User: This nanobody design targets a transcriptional regulator from Paraglaciecola, possibly just one domain of it. How does it sit?

Target: MHLRTRKVIRKPEIKALTGLSNTSYFEQINKGLTVPFFSIGARAVAVYEDEITTVTTARAAGKSDDELREIVKALIKLREQSANDLFKHLAA

Starting design: QVQLAESGGGLVQAGGSLRLSCAASGRTDDILAMGWFRQAPGKERDFVAGITVELSTTYYADSVKGRFTITRDNYKNTLYLQMDSLKPEDTAVYYCKGLLLNRVTGRLYTVWGQGTLVTVSS

Structure prediction before any mutation:
């Protein structure tokens, strides 16, 4: 059983890590260049810290927008796989 | 240390509707997924529906798909089960279940509510 140890981060921390305003971050989501928010409670949204680090590292390495879009698609797919794993534990 | 409390069960005629609630209290930030199970007399406890907290991905048993809807209120930390087009076969004690992360050990564990009885009369 693999442990879920991933850190979630909120908008102020996302801004600190990316240097993007909330509006700019949303524009990047629309372009497929970063991960969308998910809900973590009442009116609270987050992303995984490791996802933001992955995207910012790729940008710093000079990856093209198309390469970033593929990375983001893979990150979103990993979220779905994690949800399925949680369901298997819930249903057992 | 999470407690789950179900409510909303009762007697309803076939074709009717009920909404079950499961209020979570305590360290609710540790909850990763929640679900509904049911147990008819003399039967094992069966999965009904589940939802993940972070992505709100939903899962349904084939027998309830299209009739039941699981939702979660992120603000109230409350899980709901909207049950429509109820059949006598849906008669059971309905249990809320939570899947949690133990922050000390890093392991997953589960918590159950006390159950709420749903009786569907023909």
């Amino acid at each position: 059983m693999h442990l879920r140890t991933r850190k979630v981060i909120r908008k102020p921390e996302i801004k600190a890590l990316t240097g993007l305003s909330n509006t700019s971050y949303f524009e990047q989501i629309n372009k497929g260049l970063t991960v969308p928010f998910f809900s973590i409670g009442a009116r609270a949204v987050a992303v995984y810290e490791d996802e933001i680090t992955t995207v910012t590292t790729a940008r710093a390495a000079g990856k093209s927008d198309d390469e970033l879009r593929e990375i983001v698609k893979a990150l979103i797919k990993l979220r779905e796989q994690s949800a399925n794993d949680l369901f298997k534990h819930l249903a057992a | 240390q999470v407690q789950l409390a179900e409510s909303g069960g009762g007697l309803v005629q076939a074709g009717g509707s009920l909404r079950l609630s499961c209020a979570a209290s305590g360290r609710t930030d540790d909850i990763l997924a929640m679900g509904w199970f049911r147990q008819a007399p003399g039967k094992e406890r069966d999965f009904v529906a589940g939802i993940t907290v972070e992505l709100s991905t939903t899962y349904y048993a084939d027998s309830v798909k299209g009739r039941f809807t699981i939702t979660r209120d992120n603000y109230k930390n409350t899980l709901y089960l909207q049950m429509d087009s109820l059949k006598p076969e849906d008669t059971a004690v309905y249990y809320c279940k939570g899947l949690l992360l133990n922050r000390v050990t890093g392991r997953l564990y589960t918590v159950w509510g006390q159950g709420t009885l749903v009786t569907v009369s023909s």

Expert: Every structure and binding outcome here is a computer prediction, not a measurement. Residues are numbered sequentially along each chain, not by an antibody scheme.

The binder mainly covers the target's C-terminal helix. In CDR3, Leu99 rests against target Leu86, His89 and Leu90, while Lys97 hydrogen-bonds to the backbone of target Leu90 and Ala92. Framework Phe37 and Phe47 meet target Ala91 and Phe87. In CDR2, Tyr59 hydrogen-bonds to the helix, Leu55 lies against target Phe38 and Arg79, and Glu54 reaches target Arg4 and Tyr48.

User: What happens with binder Thr52 to Arg, Lys97 to Gln and Arg107 to Lys?

Expert: The variant scores below the start, and the model cannot place it reliably. Thr52 sat against target Ala83 and Leu86, where arginine may be too long, and Gln97 gives up a positive charge suited to the helix end. Arg107 had no stable contact. No single change can be blamed.

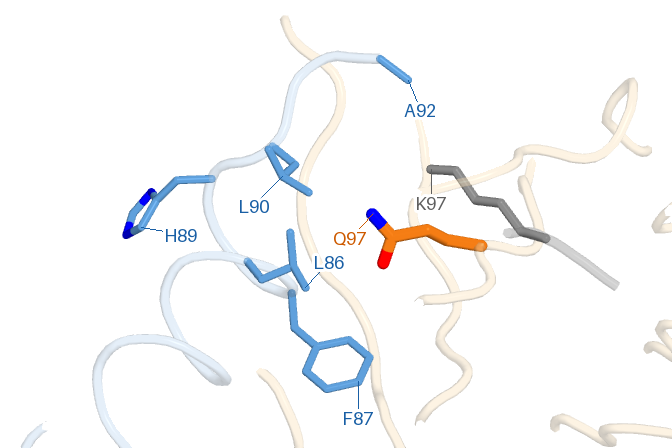
Lys97 to Gln near target Leu90 and Ala92, with the old side chain gray, the new one orange and target residues blue. The close-ups each come from a single predicted structure, whose polar contacts are dashed; a bond that most other predictions lack is treated as absent in the text.

User: And Leu32 to Phe with Glu54 to Leu?

Expert: That is a predicted loss, with no dependable pose. Leucine cannot reproduce Glu54's salt bridge to target Arg4 or its hydrogen bond to target Tyr48. In CDR1, phenylalanine may also crowd the spot where Leu32 met target Arg4 and Leu86.

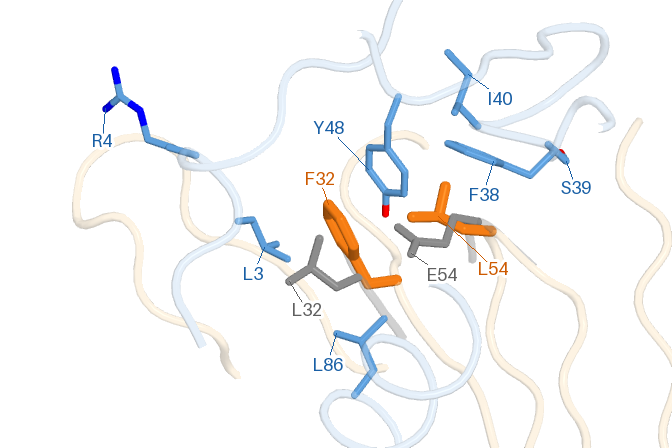
Glu54 to Leu and Leu32 to Phe near target Arg4, Tyr48 and Leu86.

User: What about Tyr59 to Thr, Leu101 to Asn and Leu108 to Asp?

Expert: It scores level with the start and is not kept. Thr59 still touches target Phe87 but drops the hydrogen bonds to target Ala83 and Asn84. In CDR3, position 108 moves from target His89 to Leu3, which Asn101 only grazes. New contacts from binder Leu32 and Thr52 to target Leu3 and Phe87 may compensate.

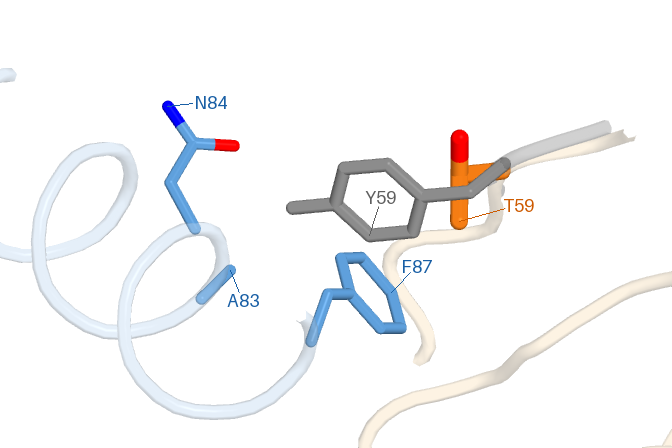
Tyr59 to Thr beside target Ala83, Asn84 and Phe87.

User: Leu32 to Phe, Thr57 to Val and Leu99 to Ala?

Expert: By the model, this is less likely to bind than the start, and its placement is uncertain. Alanine probably cannot fill Leu99's place on the helix, though Phe32, or losing Thr57's hydroxyl near target Ala83, could also matter.

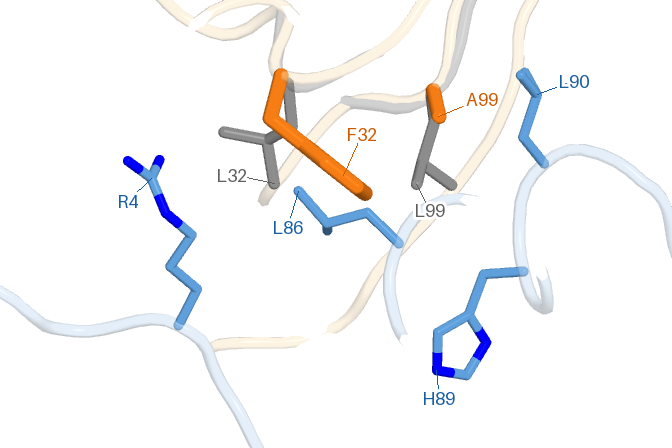
Leu99 to Ala and Leu32 to Phe, overlaid on the earlier pose, near target Arg4, Leu86, His89 and Leu90.

User: What does Gly98 to Thr do?

Expert: The prediction is essentially unchanged, so the start remains the best design so far. Either residue at this CDR3 position only brushes target Leu90.

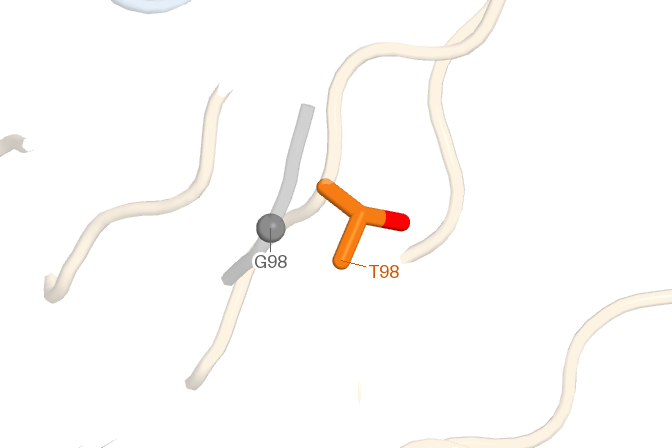
Gly98 to Thr, with no target residue close enough to draw.

User: And Asp29 to Ser, Leu55 to Gln and Leu101 to Arg?

Expert: This is predicted to bind more tightly, and all three changes carry forward. Gln55 keeps leucine's contacts with target Phe38 and Arg79, and its amide adds hydrogen bonds to target Tyr48 and the Arg79 backbone. Leu101 hardly reached target Arg4, whereas Arg101 lies against target Leu3 and bonds to its backbone. Ser29, like the aspartate, has no steady partner. The added bonds plausibly help, but neither position is tested alone.

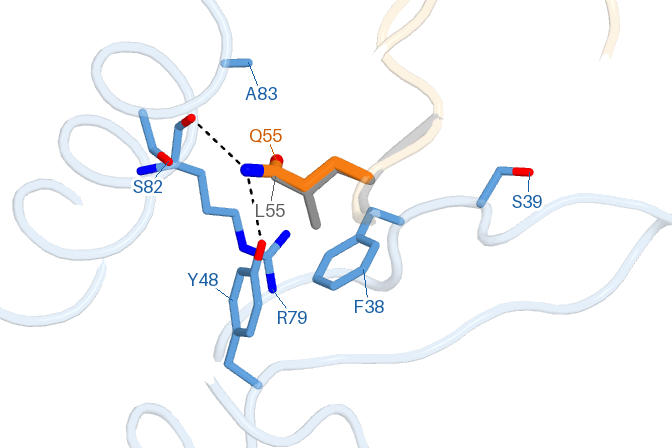
Leu55 to Gln, with the old binder overlaid on the new pose, near target Phe38, Tyr48 and Arg79.

User: How does Glu54 to Asp fare?

Expert: It scores above the best design so far and replaces it. The shorter acid stays against target Tyr48 but loses its hydrogen bond there, while binder Leu99 regains target Leu90 and a few other contacts lapse. The contacts do not clearly explain the gain.

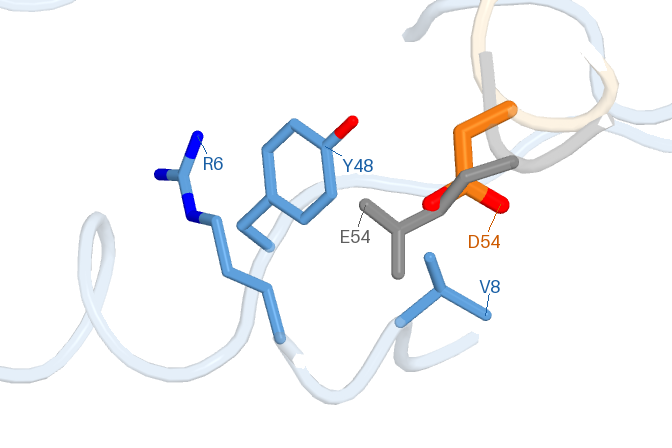
Glu54 to Asp near target Arg6, Val8 and Tyr48.

User: Gly50 to Thr?

Expert: A large predicted loss follows, with no reliable pose. This glycine just touched target Leu90, so there may be no room for a branched side chain beneath the helix.

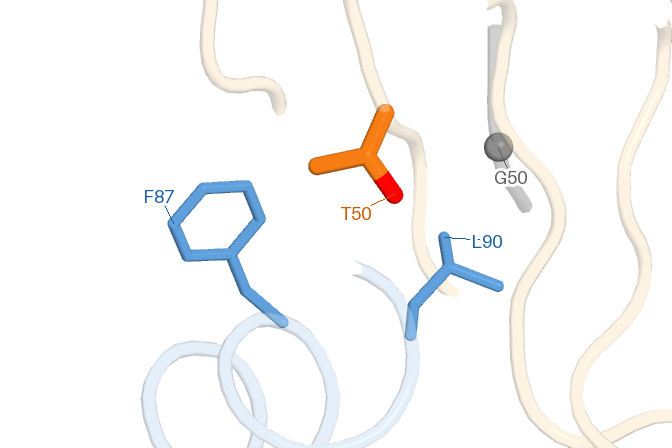
Gly50 to Thr near target Phe87 and Leu90.

User: What about Gln55 to Glu with Arg101 to Leu?

Expert: The pair is computed to be strongly unfavorable, and no pose is convincing. Glutamate cannot donate Gln55's hydrogen bond to the target Arg79 backbone, and leucine cannot make the one Arg101 now forms with target Thr5. Either could contribute.

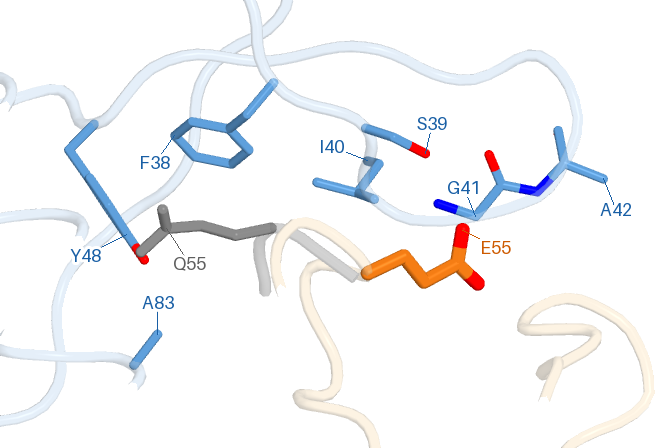
Gln55 to Glu, overlaid on the earlier pose, near target Phe38, Ser39 and Tyr48.

User: And Val53 to Leu with Tyr59 to Arg?

Expert: This is predicted to bind more weakly than the best design so far. Arg59 keeps target Asn84 and Phe87 but loses the bond to the target Ala83 backbone, and position 53 loses its faint touch on target Ile40. Binder Phe47 also leaves target Phe87, suggesting a shifted fit.

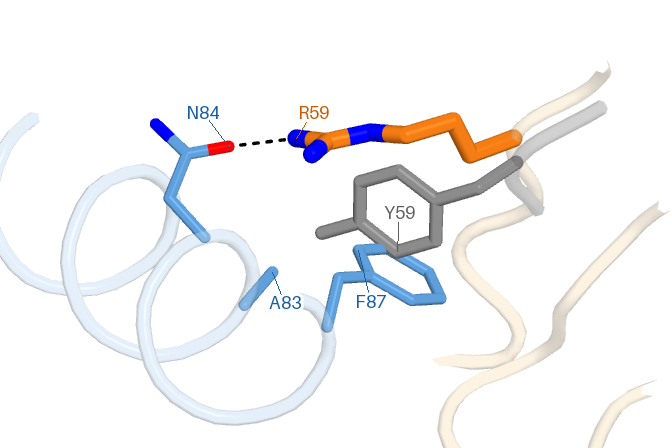
Tyr59 to Arg beside target Ala83, Asn84 and Phe87.

User: Gln55 to Gly, Arg101 to Tyr and Val104 to Tyr?

Expert: The variant scores far below the best design so far and cannot be placed with confidence. Glycine removes the side chain linking target Phe38, Tyr48 and Arg79, a likely cost, and tyrosine may not replace Arg101's bond to target Thr5. Val104 had no stable contact to lose.

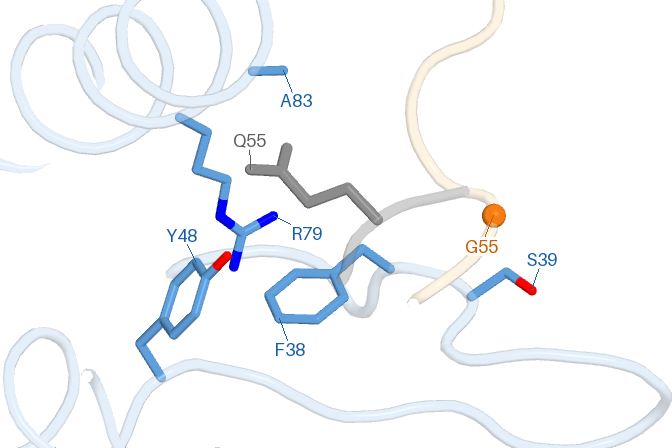
Gln55 to Gly, overlaid on the earlier pose, near target Phe38, Tyr48 and Arg79.

User: What does Leu99 to Phe do?

Expert: Binding is predicted to be much weaker, with no settled pose. Leucine fitted against target Leu86, His89 and Leu90. Since the alanine-containing variant also lost ground, this patch seems to need a particular size and shape of hydrophobic group.

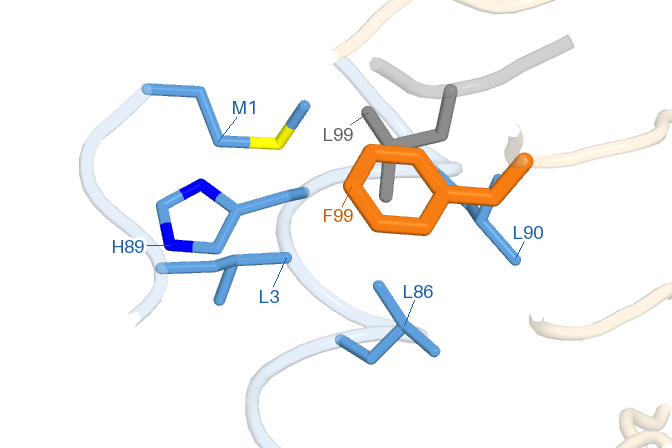
Leu99 to Phe near target Leu86, His89 and Leu90.

User: And Val104 to Ile?

Expert: It is computed to be neutral and is not kept. Neither side chain engages the target steadily from this part of CDR3.

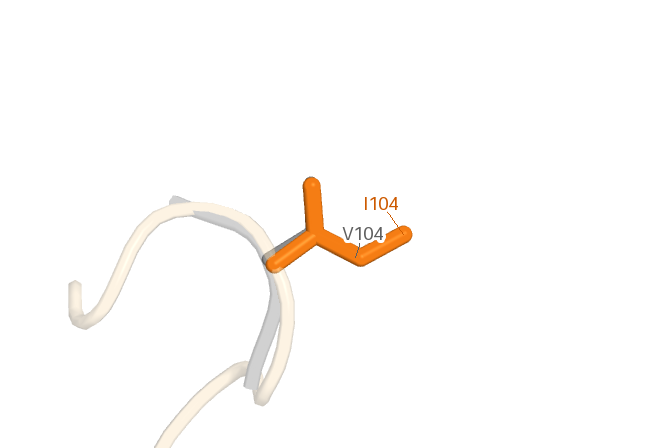
Val104 to Ile, with no target residue near enough to show.

User: How about Met34 to Gln with Thr57 to Arg?

Expert: Together they give a predicted gain and become part of the best design so far. Arg57 keeps threonine's contact with target Ala83 and also reaches target Glu80, where opposite charges may help. Gln34 in CDR1, like methionine, only skims target Leu90. Arg57 offers the clearer explanation, but the two changes are not separated.

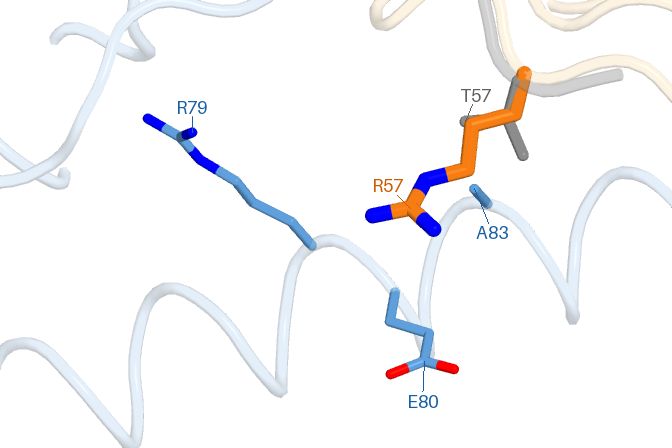
Thr57 to Arg near target Arg79, Glu80 and Ala83.

User: Gly35 to Ala with Leu108 to Val?

Expert: The model finds this much less likely to bind and gives no trustworthy pose. Valine may be too short to span target Leu3 and His89 as Leu108 did, or the added methyl at binder position 35 may crowd target Leu90.

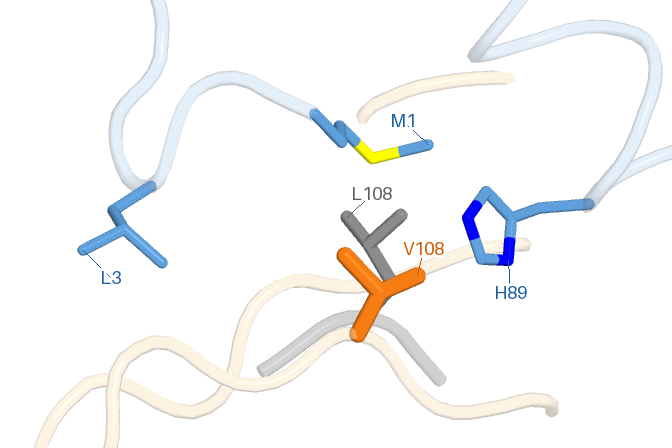
Leu108 to Val near target Met1, Leu3 and His89.

User: What about Tyr59 to Leu?

Expert: That is a large predicted loss, leaving the pose unresolved. Tyrosine lay against target Phe87 and hydrogen-bonded to target Ala83 and Asn84. Leucine's side chain cannot make those bonds, but the earlier threonine variant lacked them too and held level, so shape or the accompanying changes probably matter as well.

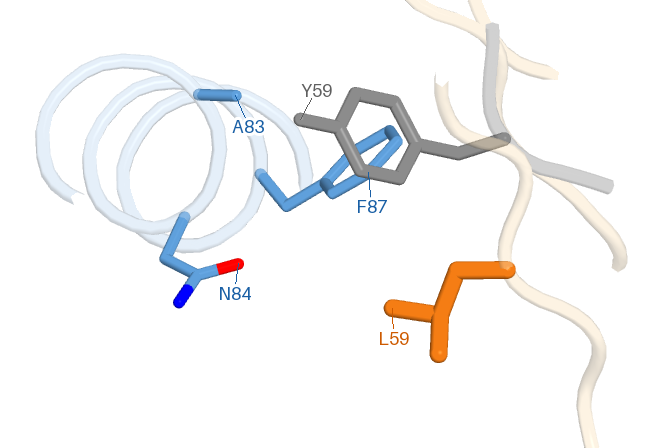
Tyr59 to Leu beside target Ala83, Asn84 and Phe87.

User: And Ala33 to Met, Asp54 to Asn and Tyr59 to Arg?

Expert: This scores far below the best design so far. Met33 reaches target Leu86, Phe87 and Leu90, where alanine only grazed the last. However, Asn54 trades target Tyr48, to which Asp54 now hydrogen-bonds, for target Phe38, and Arg59 again loses the target Ala83 bond. Extra hydrophobic contact does not guarantee a better fit.

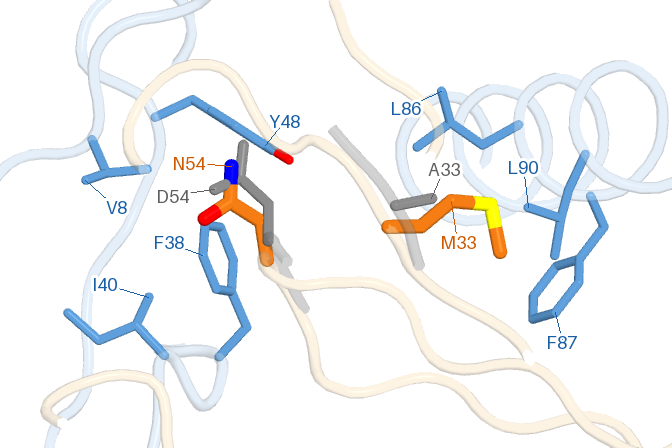
Asp54 to Asn and Ala33 to Met near target Phe38, Tyr48, Leu86, Phe87 and Leu90.

User: Gln34 to Asp, Thr52 to Tyr and Arg101 to Gln?

Expert: The combination is computed to be highly unfavorable, with no credible placement. Glutamine may not match Arg101's reach along target Leu3, Arg4 and Thr5. Tyrosine may overfill Thr52's space beside target Ala83, and Asp34 puts a charge at a usually buried nanobody position. Their separate effects are unknown.

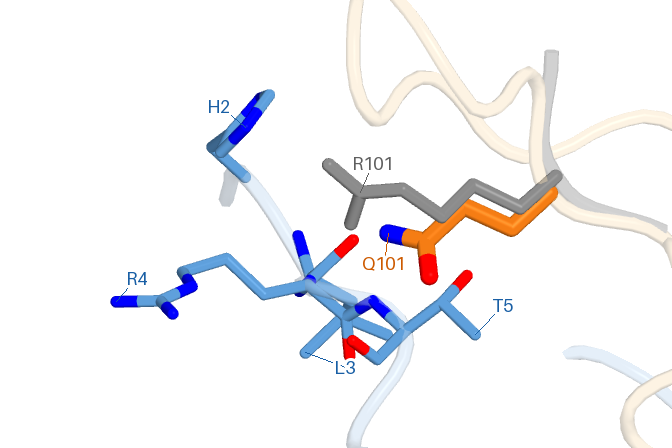
Arg101 to Gln, overlaid on the earlier pose, near target Leu3, Arg4 and Thr5.

User: Which design is best overall?

Expert: It combines Asp29 to Ser, Met34 to Gln, Glu54 to Asp, Leu55 to Gln, Thr57 to Arg and Leu101 to Arg. It scores far above the start, and its interface is modelled with confidence.

Final design: QVQLAESGGGLVQAGGSLRLSCAASGRTSDILAQGWFRQAPGKERDFVAGITVDQSRTYYADSVKGRFTITRDNYKNTLYLQMDSLKPEDTAVYYCKGLLRNRVTGRLYTVWGQGTLVTVSS

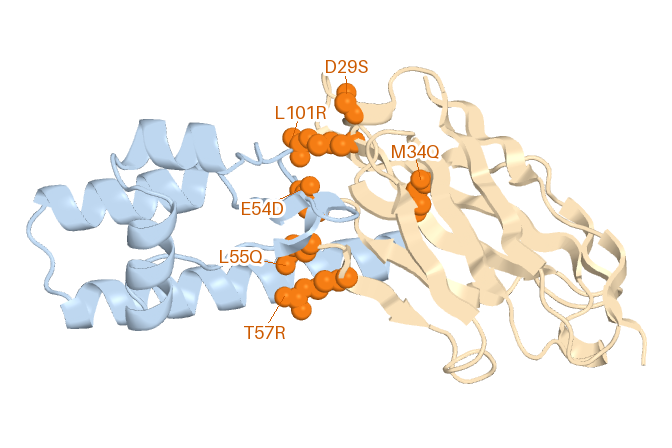
The final complex, with the target pale blue, the binder pale orange and side chains that differ from the start as orange spheres.

User: What does this target want from a binder?

Expert: The predictions favor a closely fitted hydrophobic surface on the target's C-terminal helix, edged with hydrogen bonds. Single changes support keeping binder Leu99, Tyr59 and Gly50, and choosing aspartate over glutamate at 54, beside target Tyr48. Binder Phe37, Phe47, Lys97 and Leu108 also hold the helix, though none is tested alone.

With less certainty, because the changes came in groups, they favor glutamine at binder position 55 for target Tyr48 and Arg79, arginine at 57 near target Glu80, and arginine at 101 along the target's N-terminal loop.

They disfavor threonine at binder position 50, leucine at 59 and phenylalanine at 99. Variants adding bulk at 32, 33, 35 or 52 also score lower, always alongside other changes, so the predictions lean toward keeping that face compact and adding polar reach around its rim.